Q: The target is the bacterial small ribosomal subunit protein bS6: MNRKYDVVSILRPSLDESAIDVIHKEISEVIKSNDGEITEQGVWQKRKFAYQVEGLKEGIYTITTFEGPSNIPSEIDRVLKISDDVIRHKVLKVES

The starting nanobody, numbered sequentially, is: EVQLVESGGGLVQAGGSLRLSCVASGIGAELDVMAWYRQPPGNERDWVATIIDDDTRYADSVKGRFTVSRDNAKNTLYLQMNSLEPEDTATYYCWDIFRDIWGQGTLVTVSS

Predicted complex (target, then binder):
Amino acid sequence: MNRKYDVVSILRPSLDESAIDVIHKEISEVIKSNDGEITEQGVWQKRKFAYQVEGLKEGIYTITTFEGPSNIPSEIDRVLKISDDVIRHKVLKVES
Amino acid sequence: EVQLVESGGGLVQAGGSLRLSCVASGIGAELDVMAWYRQPPGNERDWVATIIDDDTRYADSVKGRFTVSRDNAKNTLYLQMNSLEPEDTATYYCWDIFRDIWGQGTLVTVSS
């Protein structure tokens, strides 16, 4: 059964657009290779944190919205967990 | 340690309104990246809304009726619920997405 998800991520603020695109491609390839479909993907905004996150004062917020089988969230978690450029991520189930 | 406490639930007639509160406490508590979910009786927890900084997203079933807002001075996230319907009956939870902390929930019952 396909479900809707958002991947919310905070990336290191030093990344340029091409580095962000590499991360977005990684996410999209995991989704597509597991029979998922992306409905939205992009950079939200570079945000100043109210408090430091892992020693950083700011980060780049991104979102990818997709539909697909329920195994995809764990595959995304696996890939993003080991990325040096992803400070935080979370996959949310958003269908309702 | 951050803690979330929801309040403002109760019994309301269809067409009515309620405002739920989610108060964050503890050192480093922030409300920058939060969500509201609800669990109808006997069902799975359903997404209601997400707020990231100043951007909000809503489930289709609540768009135009529910509004998320935040008061950083009070460390409080709000869910304003208008035009309530019986199918909105659920326990409502706030969720600190990146800390993975849930409140205990507040029950909303909408009678016809």

A: All structures and outcomes here are computed, with none measured by experiment.

Q: The binder's D100, in CDR3, forms a salt bridge with the target's K90. What's the likely effect of D100S?

A: Likely a large loss in binding, with no reliable pose. Serine is short and uncharged, so losing the charge pair probably explains it.

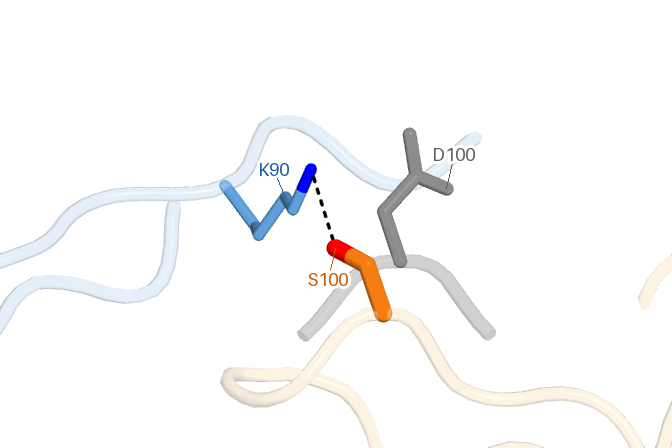
D100S beside the target's K90, with the old side chain gray, the new one orange and target residues blue. The close-ups each come from a single predicted structure, whose polar contacts are dashed; only those that persist from model to model count as bonds in the text.

Q: The binder's R57, in CDR2, pairs with the target's E40 and lies against W44 and I63. In CDR3, W95 rests on the target's K90 and L92, and F98 on V8, I10, R88, H89 and K90. Are R57Q, W95Y and F98M together a good idea?

A: A bad idea for predicted affinity, which drops sharply. The placement becomes uncertain. A charge and some aromatic surface go at once, so no single mutation can be blamed.

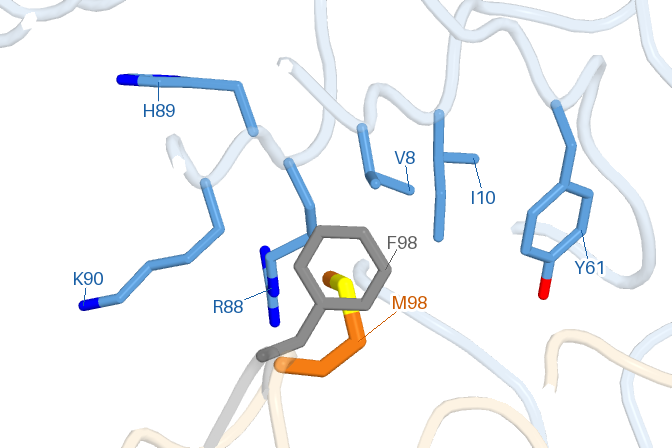
F98M among the target's V8, I10, Y61 and R88 to K90.

Q: The binder's I97, in CDR3, packs against the target's K90 and L92. Predict the outcome of I97R on complex formation.

A: Complex formation is predicted to be strongly disfavoured, and no dependable pose emerges. Arginine probably suits the greasy contact poorly, and it brings positive charge near a lysine.

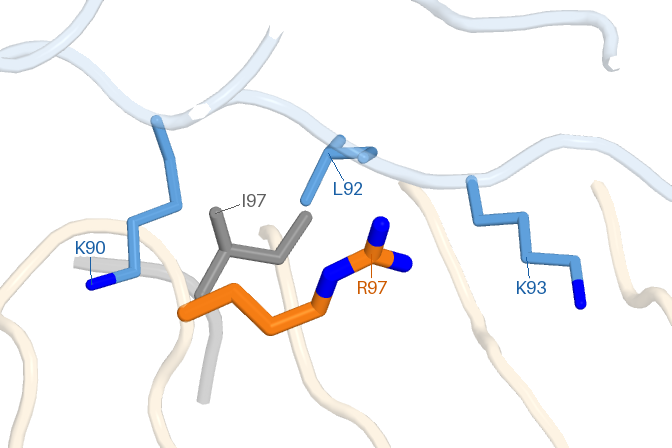
I97R with the target's K90, L92 and K93.

Q: The binder's W95, I97 and F98 together cover the target's strand around K90. True or false: with W95F, I97L and F98Y, it binds less well than the best design so far.

A: True, it is predicted to bind far less well, without a settled pose. Each swap is conservative, which suggests that exact shape matters here, though their effects cannot be separated.

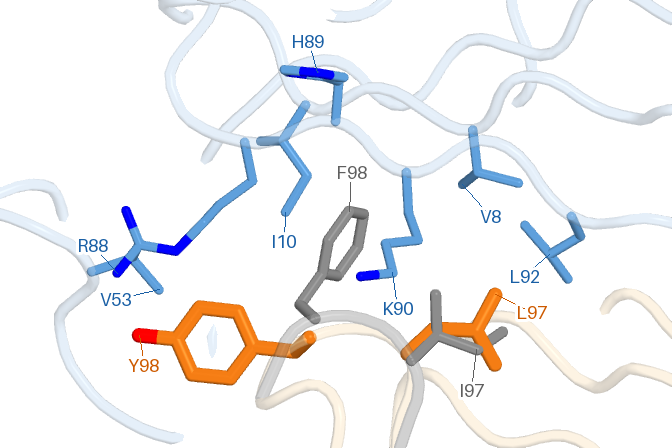
F98Y and I97L near the target's V8, I10, K90 and L92.

Q: The binder's F98 sits among the target's V8, I10 and R88 to K90. Would F98W alone strengthen the grip?

A: No, it weakens the modelled grip. Tryptophan touches the same residues, so the contacts don't explain the loss. The larger ring may simply fit less comfortably.

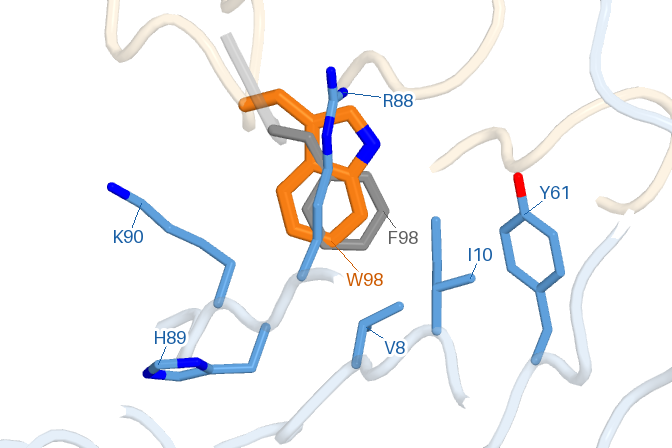
F98W among the target's V8, I10, Y61 and R88 to K90.

Q: The binder's D32, in CDR1, has no steady contact, while F98 covers the target's V8 and I10. Would D32W with F98E be a gain or a loss?

A: A large predicted loss, leaving no trustworthy pose. Putting a charge against those hydrophobic residues is plausibly costly, but the bulky tryptophan could contribute too.

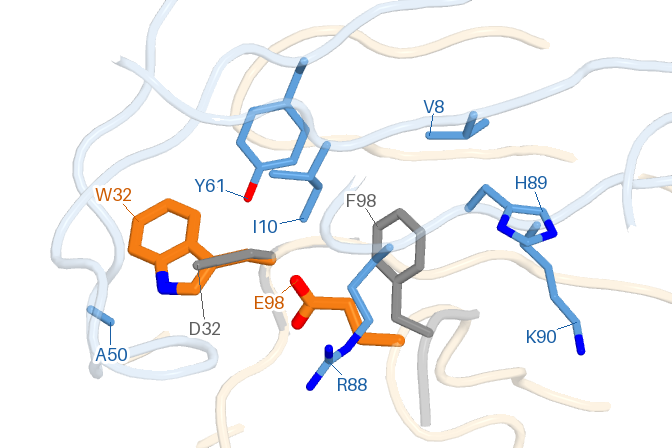
F98E and D32W with the target's V8, I10, A50, Y61 and K90.

Q: The binder's E30, in CDR1, touches the target's A50, and I52, in CDR2, lies against V8, W44 and Y61. What's the likely effect of E30S and I52F, plus F98M at the V8 and I10 patch?

A: Likely a steep loss in binding, with the binder's position unresolved. Phenylalanine may crowd position 52, and methionine lacks the flat ring of F98, but neither is tested alone.

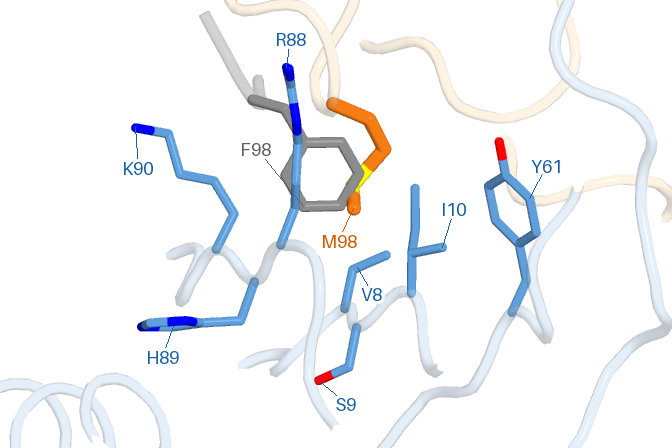
F98M beside the target's V8 to I10, Y61 and R88 to K90.

Q: With E30N at the contact with the target's A50, again alongside I52F and F98M, is it a good idea or a bad one?

A: A bad one; predicted binding falls far, again without a clear pose. Serine and asparagine fare alike, which may point to the shared mutations, although both variants also lose the glutamate.

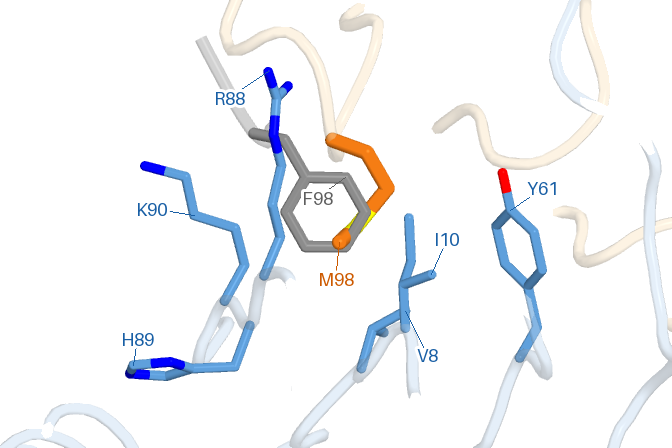
F98M with the target's V8, I10, Y61 and R88 to K90.

Q: The binder's A29, in CDR1, makes no lasting contact. D55, in CDR2, packs against the target's W44 and hydrogen-bonds to it. Predict the outcome of A29L with D55E.

A: Complex formation is predicted to be about unchanged, so the starting design stays. L29 still finds no partner, and E55 keeps the packing without the hydrogen bond. That bond seems dispensable.

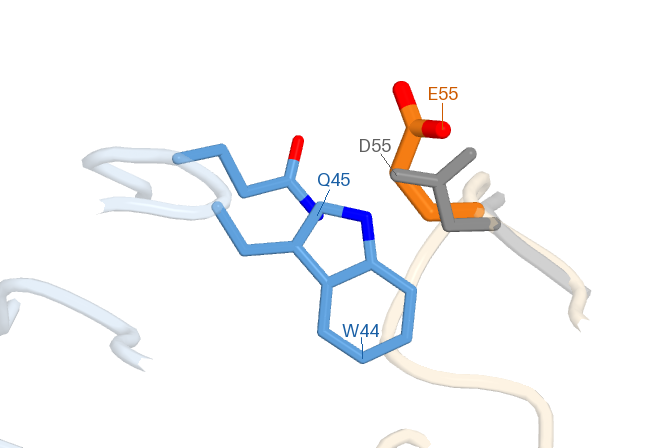
D55E beside the target's W44 and Q45.

Q: The binder's I27, in CDR1, and D54, in CDR2, have no steady contacts, while D55 meets the target's W44. True or false: with I27V, D54G and D55N, it binds less well.

A: False; it is predicted to bind better, and this becomes the best design so far. N55 stays against W44 and hydrogen-bonds to the target's Q45, though the binder's R57 loses its salt bridge to E40. V27 and G54 make no steady contact. The new bond or a more flexible, less acidic loop may help, but the credit cannot be divided.

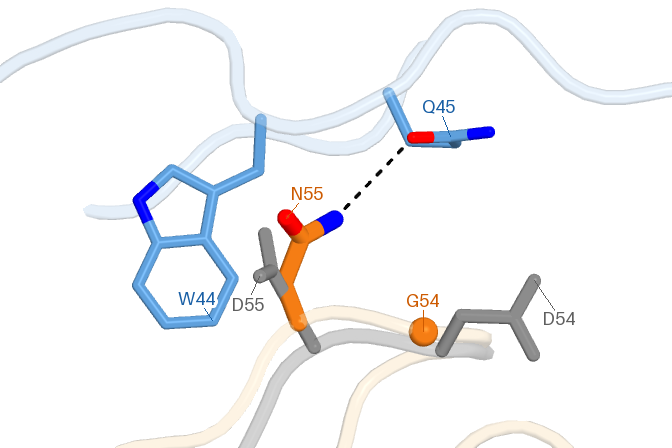
D55N and D54G near the target's W44 and Q45.

Q: In this design's CDR2, T50 grazes the target's L92, while D53 hydrogen-bonds to Q45 and both packs and forms a salt bridge with R47. Would T50V with D53N strengthen the grip?

A: No, it greatly weakens the predicted grip. V50 still grazes L92, but N53 keeps only the packing on R47. The binder's D32 and I52 also lose contacts with the target's Y61, and R57 with W44. The missing charge pair is the likeliest cause, though D53N is not isolated.

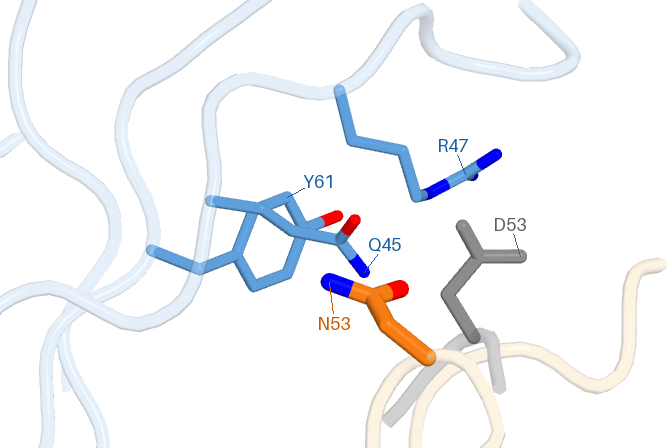
D53N with the target's Q45, R47 and Y61.

Q: The binder's I52 lies against the target's V8, W44 and Y61. Would I52G be a gain or a loss?

A: A predicted gain, and it is carried forward. G52 only brushes W44 and Q45, and the binder's D53 loses a hydrogen bond to Q45. However, the binder's L31 backbone now bonds to the target's R47, D32 packs against Y61, and T50 against W44. Removing the side chain apparently lets its neighbours settle closer.

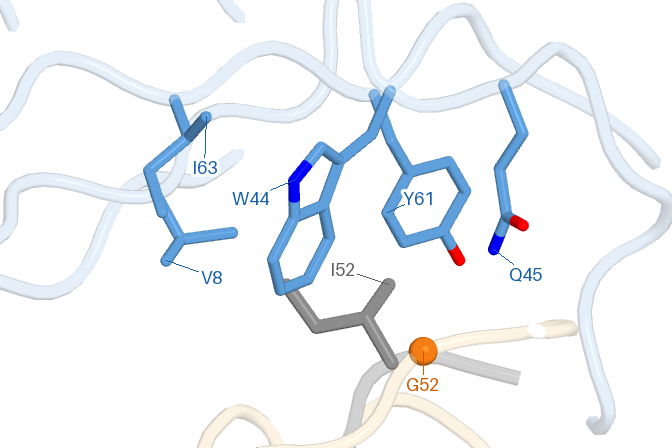
I52G with the target's V8, W44, Q45, Y61 and I63.

Q: In the binder's CDR1, G28 just reaches the target's A50, and V33 rests on W44 and Y61. What's the likely effect of G28I with V33I?

A: Likely a gain in binding, and both are kept. I28 packs against A50 and Y51, and I33 extends to V8, although the binder's F98 loses a backbone hydrogen bond to R88. Added hydrophobic contact probably helps, from either position or both.

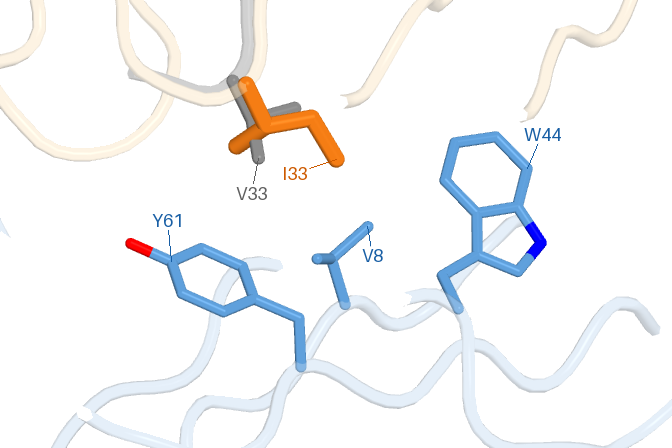
V33I against the target's V8, W44 and Y61.

Q: The binder's I97 still rests on the target's K90 and L92. Is I97E a good idea or a bad one?

A: A bad one; predicted affinity drops heavily and the pose becomes unreliable. Glutamate might have paired with K90, yet both charges fare poorly here. The position seems to need nonpolar packing.

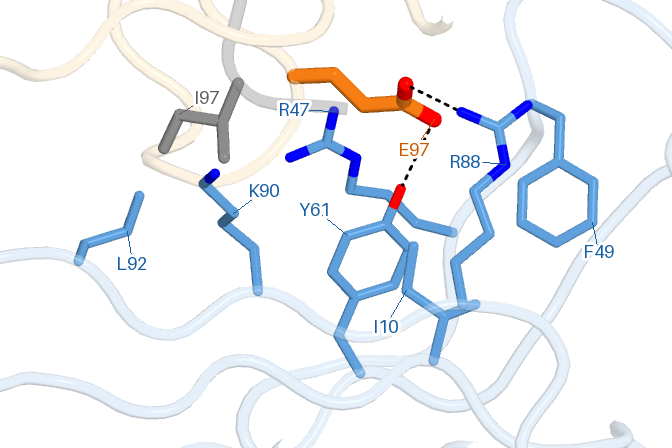
I97E with target residues including R88, K90 and L92.

Q: The binder's I28 lies on the target's A50 and Y51. D32 now forms a salt bridge with R47, and packs against and hydrogen-bonds to Y61. R99, in CDR3, skims Y51. Predict the outcome of I28M, D32E and R99F.

A: Complex formation is predicted to be heavily disfavoured, with no convincing pose. Glutamate keeps the charge but may be too long for those contacts. The other mutations could equally be responsible.

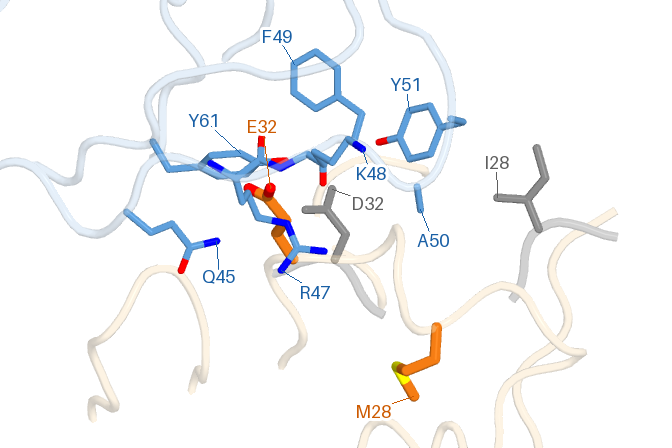
D32E and I28M near the target's R47, A50, Y51 and Y61.

Q: The binder's I33 touches the target's V8, W44 and Y61. True or false: with I33F, plus D32E beside R47 and R99F beside Y51, it binds less well than the best design so far.

A: True, modelled binding is far weaker and the placement doubtful. The recurrence of D32E and R99F makes them suspects, though a ring at 33 may also be too bulky.

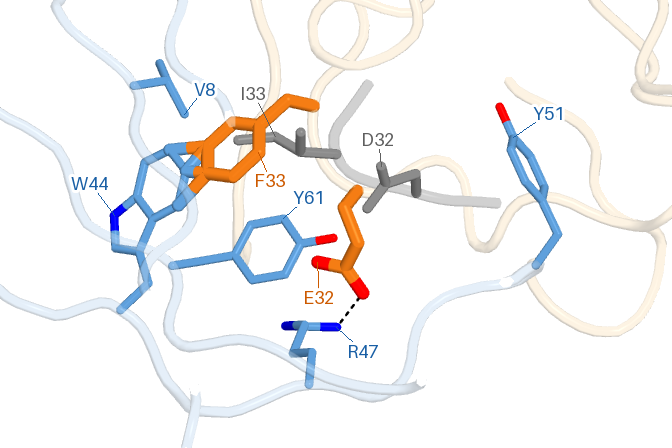
I33F and D32E with the target's V8, W44, R47, Y51 and Y61.

Q: Which design is best overall?

A: The one carrying I27V, G28I, V33I, I52G, D54G and D55N. It is predicted to bind far better than the start, with a confidently modelled interface: EVQLVESGGGLVQAGGSLRLSCVASGVIAELDIMAWYRQPPGNERDWVATIGDGNTRYADSVKGRFTVSRDNAKNTLYLQMNSLEPEDTATYYCWDIFRDIWGQGTLVTVSS

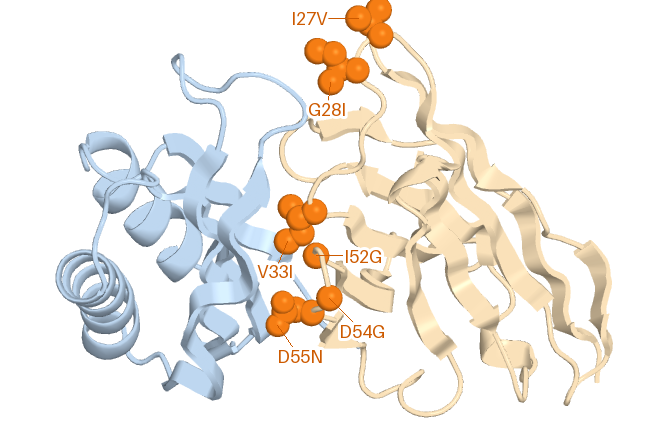
The final complex, with the target pale blue, the binder pale orange and side chains that differ from the start as orange spheres.

Q: What does this target want from a binder?

A: The predictions favor close hydrophobic packing on its strands, flanked by acidic partners for its basic residues. In the binder's CDR3, that means phenylalanine at 98 against the target's V8, I10 and R88 to K90, isoleucine at 97 beside W95 over K90 and L92, and aspartate at 100 paired with K90.

The target's R47 is met by the binder's D32 and D53. Isoleucines at binder positions 28 and 33 cover the target's A50 and Y51, and its V8, W44 and Y61, respectively. Glycine at 52 appears to leave room for a closer fit, while 55 accepts several polar side chains against W44.

The predictions argue against charge at 97, a larger ring at 98 and serine at 100. With less certainty, because these changes come in combinations, they also discourage neutralizing D53, lengthening D32, and placing aromatic bulk at 33 or 52.